Researcher: The target is a DUF3247 family protein from Rhodanobacteraceae: MGRIAEKVYTDPRDVARLERFVEELAINARVRVHTTSGVVEGVVMVTPTVQVFRDAADNEGINGTVKLEDARQPGWSGLVWLGDIERVEHLDSVTIGATRA

The starting nanobody, numbered sequentially like the target, is: EVQLVESGGGLVQPGGSLRLSCAASGFAVSKYTVGWFRQAPGQEREFVALITGGWGRTDYSDSAKGRFTISRDNAKNTVYLQMNSLKPEDTGVYFCAAKRYMFPRYEPEDYDYWGQGTQVTVSS

This is the structural model for those sequences.
């Protein structure tokens, strides 16, 4: 039994888009993520990966999640589907414990 | 244009119930964190309850917890505050507020859009 997602992607351009978001969402990065469901500012808790999922109709495809923690309320976190992301903004010069480049 | 219109306020006896509505227009309410705040005369607006954009997770002030329930009806683009076991201390003007955001925010200053308010009066 595989993982379930509302949306799965098979078009190479969509898969490449998801993989690009993975590259933007390094652990400990402070980001503002714009999604089809709203905006979230948070810290990336775990580097996301793209994985195989099945949708409700049992179609197989790619998606993934990123877990973000609210910087203003530690312990408050949520999962964002990579497929729902419209864009990612980086919010400070300190990423993964390093000074801003 | 973003608009929020509160309704459902009124006069009720202690122990009674009211259901407030926050009808939204100009945006999909499901993409916004919507909060209810209340203000008694001479007081600052205080947080009552919220429902987050996206995930739809809820939180409550200590005074509201256990008595009030916030909910969202996406088809009607409306957020509700069901208020049970009302007390005189709940008296005030109730405002709904919205921010296009998915995490909870608890301060009035965090919110971008506000309704005009609806009066709730709890007295015998």
């Amino acid at each position: 039994m595989g993982r379930i997602a509302e949306k799965v992607y098979t078009d190479p351009r969509d898969v490449a888009r998801l993989e690009r978001f993975v590259e933007e969402l390094a652990i400990n990065a402070r980001v503002r993520v714009h999604t089809t469901s709203g905006v979230v500012e948070g810290v990336v808790m775990v580097t996301p990966t793209v994985q195989v999922f099945r949708d409700a109709a049992d179609n197989e495809g790619i998606n993934g999640t990123v877990k973000l923690e609210d910087a203003r309320q530690p312990g408050w976190s949520g999962l964002v589907w990579l497929g729902d992301i419209e864009r990612v903004e980086h919010l400070d010069s300190v990423t993964i414990g390093a000074t801003r480049a | 244009e973003v608009q929020l219109v509160e309704s459902g306020g009124g006069l009720v006896q202690p122990g009674g119930s009211l259901r407030l509505s926050c009808a939204a227009s100009g945006f999909a309410v499901s993409k916004y964190t919507v909060g209810w705040f209340r203000q008694a005369p001479g007081q600052e607006r205080e947080f009552v309850a919220l429902i987050t954009g996206g995930w739809g997770r809820t939180d409550y002030s200590d005074s509201a917890k256990g008595r009030f329930t916030i909910s969202r009806d996406n088809a009607k683009n409306t957020v509700y505050l069901q208020m049970n076991s009302l007390k005189p201390e709940d008296t005030g003007v109730y405002f709904c507020a919205a921010k296009r955001y998915m995490f909870p925010r608890y301060e009035p200053e965090d919110y971008d859009y506000w309704g005009q308010g609806t009066q709730v009066t709890v007295s015998s």

Modeller: Every structure and outcome here is a computed prediction, not a measurement.

Researcher: In which direction does W55F, in the binder's CDR2, push binding?

Modeller: Sharply downward, by prediction. Tryptophan lies against target G78 and L79 and hydrogen bonds to the L79 backbone. Phenylalanine is smaller and has no ring NH to donate, which may explain the loss, though the mutant cannot be placed reliably.

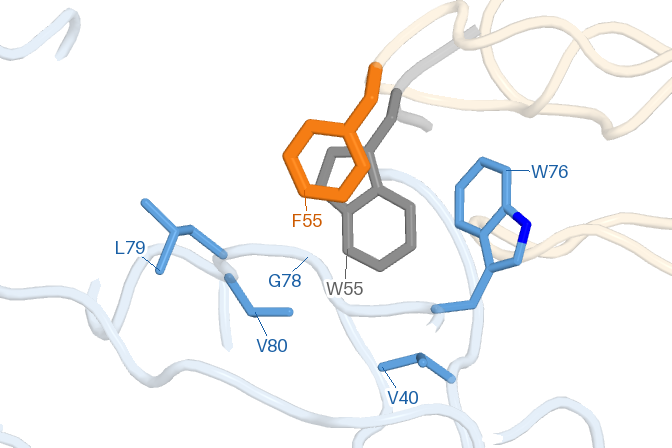
W55F beside target G78 and L79, with the old side chain gray, the new one orange and target residues blue. Dashes in these pictures mark polar contacts in a single prediction; some don't hold up in repeat predictions, and the text doesn't count them.

Researcher: Would W55T outcompete the starting design?

Modeller: No, it is expected to lose badly, and its pose is uncertain. Threonine can donate a hydrogen bond, but is probably too short to reach target L79 or cover the surface beneath the indole.

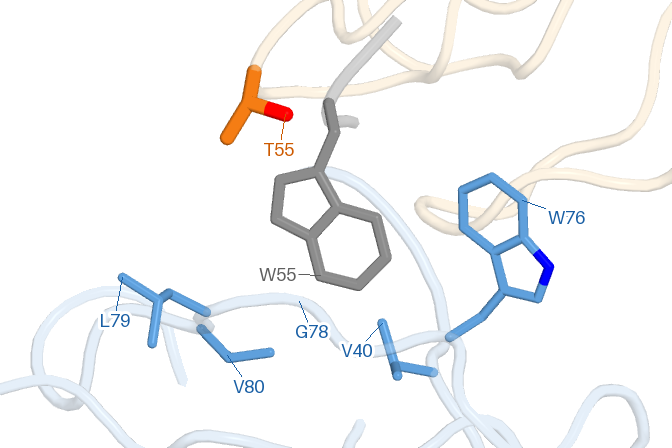
W55T near target W76, G78 and L79.

Researcher: Should G53L, also in CDR2, bind worse?

Modeller: Yes, far worse in the prediction. Binder G53 only grazes target S37. Leucine might crowd the loop or restrict its backbone, but there is no dependable pose to confirm either.

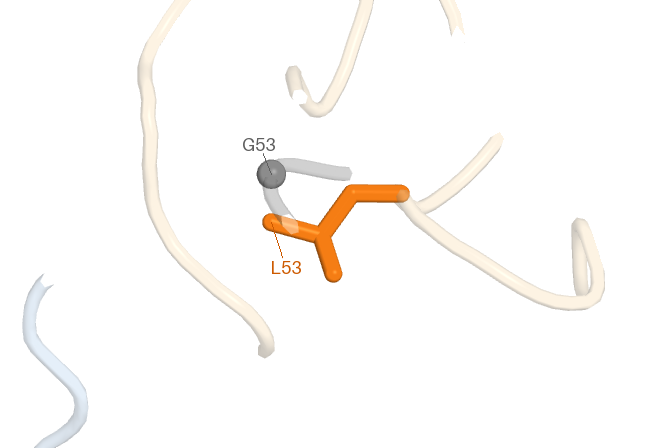
G53L, with no target residue close enough to be drawn.

Researcher: True or false: K31S/Y106R changes binding very little.

Modeller: False; predicted binding deteriorates greatly. K31 in CDR1 touches target S37 and hydrogen bonds to the T36 backbone, while Y106 in CDR3 rests on target Q73. The mutant moves a positive charge between loops and has no convincing pose, so neither mutation can be singled out.

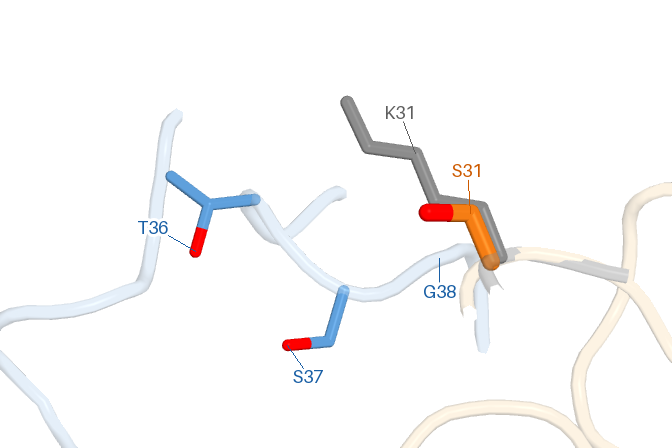
K31S overlaid on the earlier pose, near target T36 and S37.

Researcher: Which way does R57E/D110M move binding?

Modeller: Steeply down, as modelled. R57 in CDR2 lies against target W76 and hydrogen bonds to the S77 backbone; D110 in CDR3 forms a salt bridge with target R72. Reversing one charge or removing the other could be responsible, and the new contacts are unresolved.

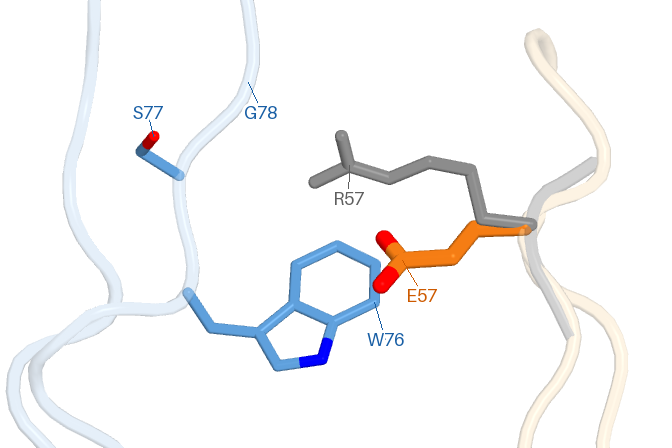
R57E overlaid on the earlier pose, near target W76 and S77.

Researcher: Would T52N/F103K outcompete the starting design?

Modeller: No, it is predicted to fall far behind, with no reliable placement. T52 in CDR2 merely brushes target W76, but F103 in CDR3 nestles among target V40, E41, L68, E69, D70 and S77. Burying lysine there is plausibly costly despite the nearby acids, although T52N may contribute.

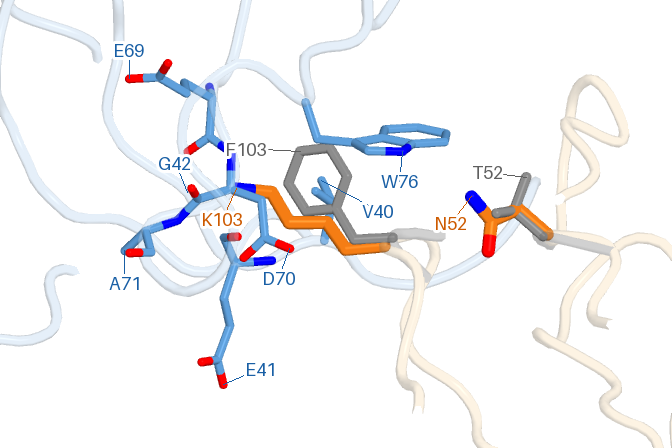
T52N/F103K overlaid on the earlier pose, near target V40, D70 and W76.

Researcher: Should we expect weaker binding from M102L in CDR3?

Modeller: Yes, it is computed to be weaker. Both residues make a backbone-to-backbone hydrogen bond with target V39 and touch S37 and V40, but leucine loses the contact with target G38. Flexible, unbranched methionine may follow this strand more closely.

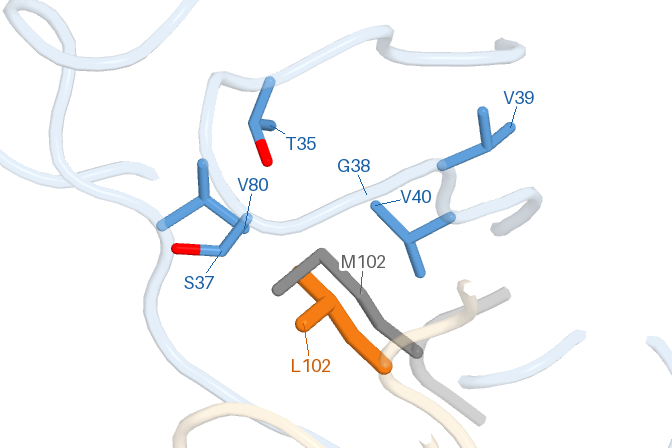
M102L beside target S37, G38, V39 and V40.

Researcher: True or false: K31R/F103Y makes little difference.

Modeller: False; modelled binding drops a long way, leaving no trustworthy pose. Arginine keeps the charge that sat by target T36 and S37, while tyrosine adds a hydroxyl to a closely surrounded ring. Both look conservative, and this pair cannot separate their effects.

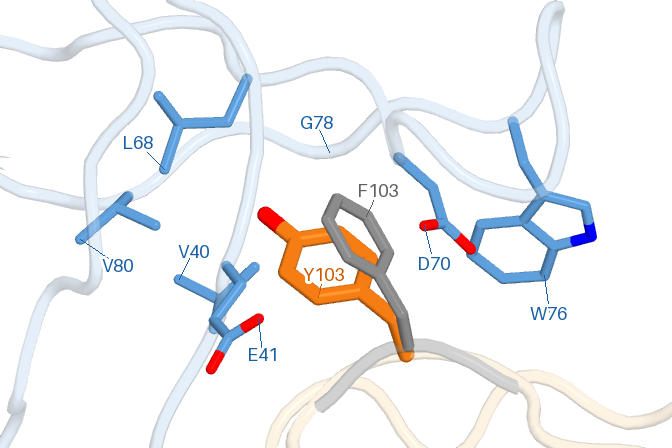
F103Y overlaid on the earlier pose, near target V40, L68 and D70.

Researcher: In which direction does R57Q/Y101F push binding?

Modeller: Nowhere much, by prediction, so the starting design stays. Binder Q57 still touches target W76, and F101 in CDR3 still touches target V39 and E41. The hydrogen bonds to the target's S77 and E41 backbones disappear, along with a V40 contact, suggesting that these are dispensable.

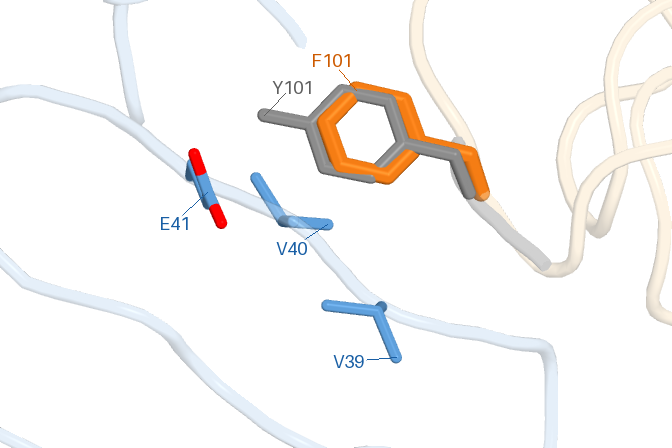
Y101F beside target V39, V40 and E41.

Researcher: Would F103Y alone outcompete the starting design?

Modeller: No, it is expected to lose heavily, which is enough to account for K31R/F103Y. No firm pose emerges, but I infer that the site around target V40 and L68 lacks either room or a partner for the hydroxyl.

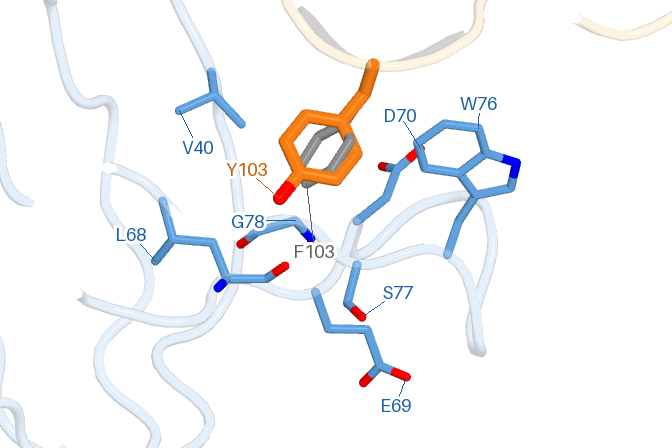
F103Y overlaid on the earlier pose, near target V40, L68 and S77.

Researcher: Should K31S/G53A bind worse than the starting design?

Modeller: No, it is predicted to bind far better, and becomes the best design so far. Binder S31 keeps the hydrogen bond to the target's T36 backbone but no longer rests on S37, which binder A53 grazes just as glycine did. These contacts do not explain the gain. Alanine might steady CDR2, but neither mutation is isolated, and both carry forward.

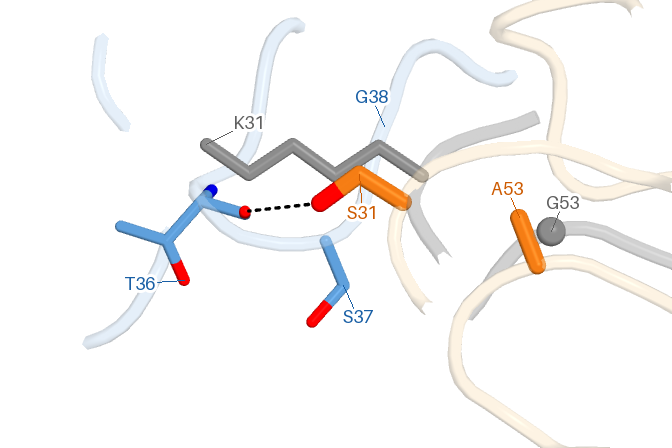
K31S/G53A near target T36, S37 and G38.

Researcher: True or false: adding Y101R/M102L changes binding very little.

Modeller: False; computed binding deteriorates severely, and the pose is unresolved. Binder Y101 and M102 together cover the target from S37 to E41. M102L was already unfavorable alone, and a charged arginine beside the target's valines may add to the cost.

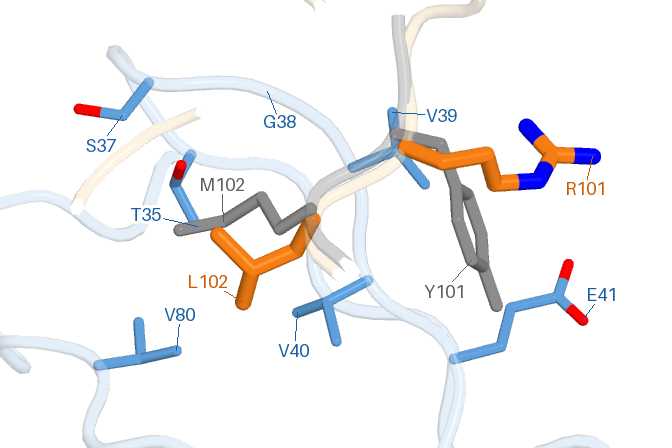
Y101R/M102L overlaid on the earlier pose, along target S37 to E41.

Researcher: Where does Y101F/F103V take binding?

Modeller: Far downward in the prediction, with no dependable pose. Valine probably cannot fill the space that binder F103 occupies between target V40, L68 and W76. Y101F was tolerated in another pair, so F103V is the likelier cause, though unproven.

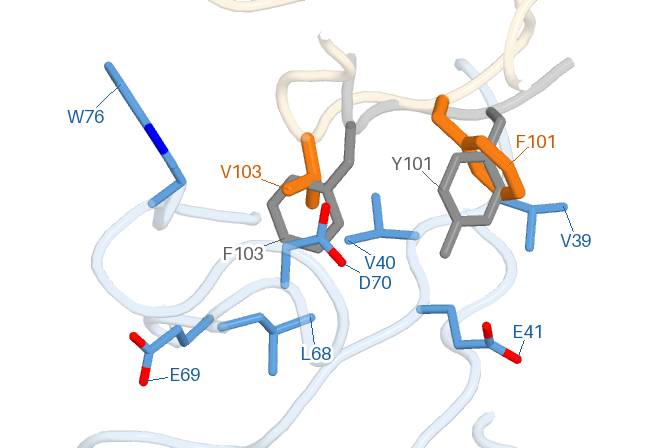
Y101F/F103V near target V39, V40, L68 and W76.

Researcher: Would P104F/D110Q, both in CDR3, outcompete the best design so far?

Modeller: No, it is predicted to lose by a wide margin. Binder P104 rests on target W76, and its backbone hydrogen bonds to target Q73. Phenylalanine adds bulk and removes proline's rigidity, while D110Q gives up the charge paired with target R72. Either could matter; the mutant's placement is uncertain.

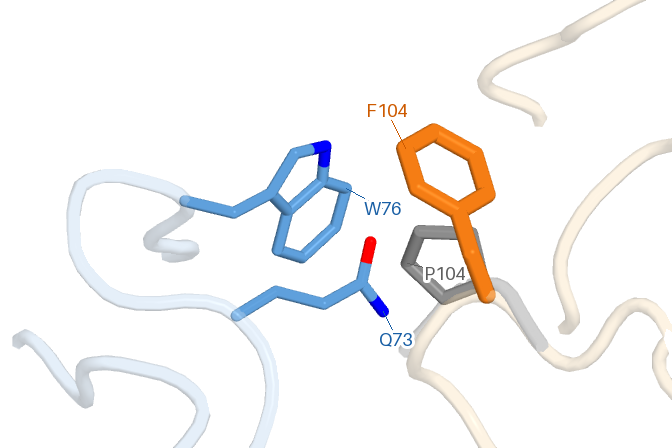
P104F beside target Q73 and W76.

Researcher: Should Y101L bind worse than the best design so far?

Modeller: No, modelled binding improves, so Y101L joins K31S/G53A. Leucine keeps contact with target V39 and E41 while losing V40 and the hydrogen bond to the E41 backbone. A compact nonpolar side chain may sit more comfortably on this strand, though the contacts alone do not show why.

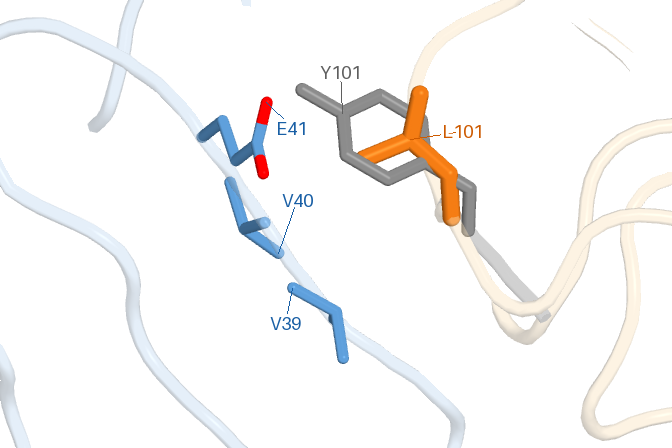
Y101L beside target V39, V40 and E41.

Researcher: True or false: on this new background, W55F changes little.

Modeller: False; predicted binding again falls sharply. Phenylalanine touches target W76 and G78 but loses both the packing and the backbone hydrogen bond at L79. That supports a need for the indole's reach, its NH, or both.

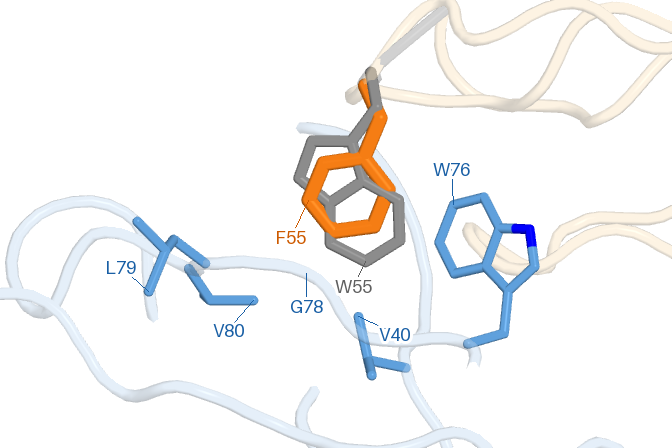
W55F near target W76, G78 and L79.

Researcher: In which direction does A53V/R57K push binding?

Modeller: Strongly downward, as computed. Binder V53 skims target S37 and G38, and binder K57 keeps target W76 but loses the S77 hydrogen bond. Elsewhere, binder R100 gains contact with target V39, and binder M102 loses target S37. Since R57Q/Y101F shed the same bond harmlessly and G53L fared badly, I suspect bulk at position 53, without excluding R57K.

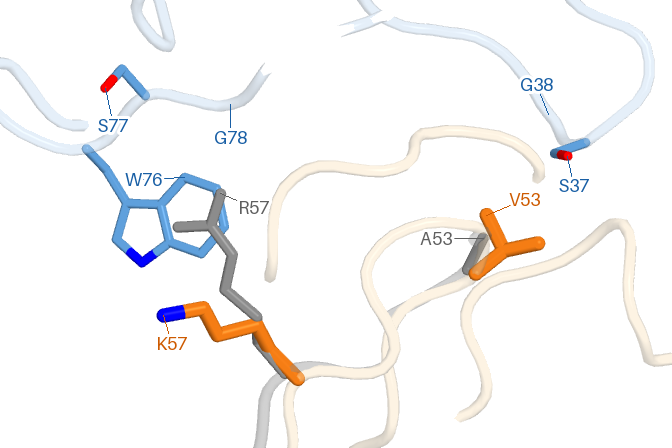
A53V/R57K near target S37, G38, W76 and S77.

Researcher: Would M102Q outcompete the best design so far?

Modeller: No, it is expected to bind far more weakly, and the pose shifts. Glutamine leaves the target's S37 to V40 stretch for L79, perhaps because its polar amide suits the valine surface poorly. Binder W55 loses its hydrogen bond to target L79, and binder R100 loses target T35 and G38. Binder K99 and R100 gain hydrogen bonds to target S37, and R100 a salt bridge with target E6, apparently without compensating.

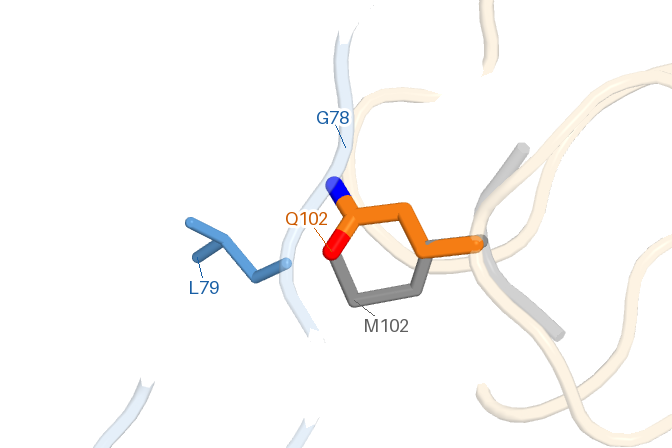
M102Q near target G78 and L79, with the old binder overlaid on the new pose.

Researcher: Should Y106R on its own weaken binding?

Modeller: No, predicted binding is about the same, and the mutation is not kept. Tyrosine rests on target Q73, whereas arginine makes no lasting contact, so that packing seems to add little. Both halves of K31S/Y106R are thus tolerated in designs carrying A53; the contacts do not explain that pair's earlier loss.

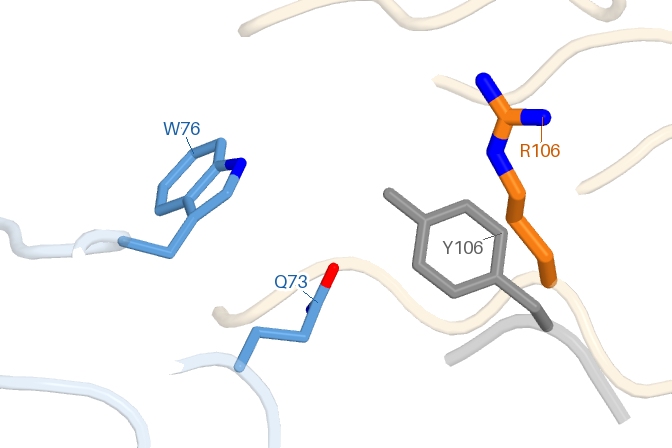
Y106R near target Q73 and W76.

Researcher: Which design is best overall?

Modeller: K31S/G53A/Y101L, predicted to bind far better than the start, with a confidently modelled interface: EVQLVESGGGLVQPGGSLRLSCAASGFAVSSYTVGWFRQAPGQEREFVALITAGWGRTDYSDSAKGRFTISRDNAKNTVYLQMNSLKPEDTGVYFCAAKRLMFPRYEPEDYDYWGQGTQVTVSS

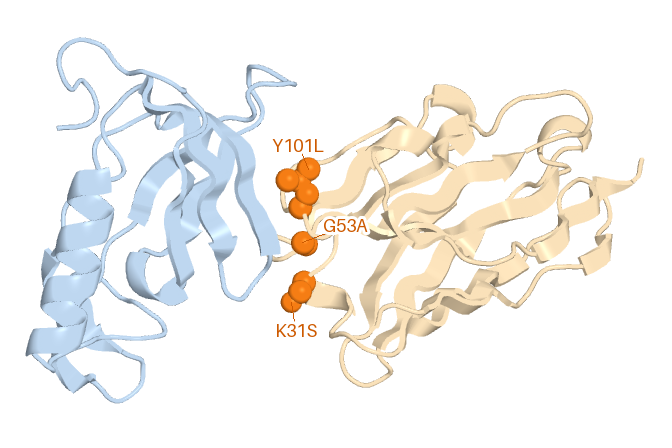
The final complex, with the target pale blue, the binder pale orange and the K31S/G53A/Y101L side chains as orange spheres.

Researcher: What does this target want from a binder?

Modeller: The predictions favor a nonpolar CDR3 segment fitted against the target's strands: leucine at 101 over target V39 and E41, methionine at 102 along target S37 to V40 with its backbone bonded to V39, and phenylalanine at 103 among target V40, L68 and W76. In CDR2 they favor tryptophan at 55, bonded to the target's L79 backbone, and a small residue at 53, best seen as alanine together with serine at 31 in CDR1.

Binder P104 on target W76 and the salt bridges from binder R105 to target D70 and binder D110 to target R72 are sensible to keep, though their separate contributions are unknown. Binder positions 57 and 106 appear to allow some variation. The predictions argue against shrinking W55, adding bulk at 53, putting leucine or glutamine at 102, or adding a hydroxyl to F103, and probably against a charged or smaller side chain at 103 as well.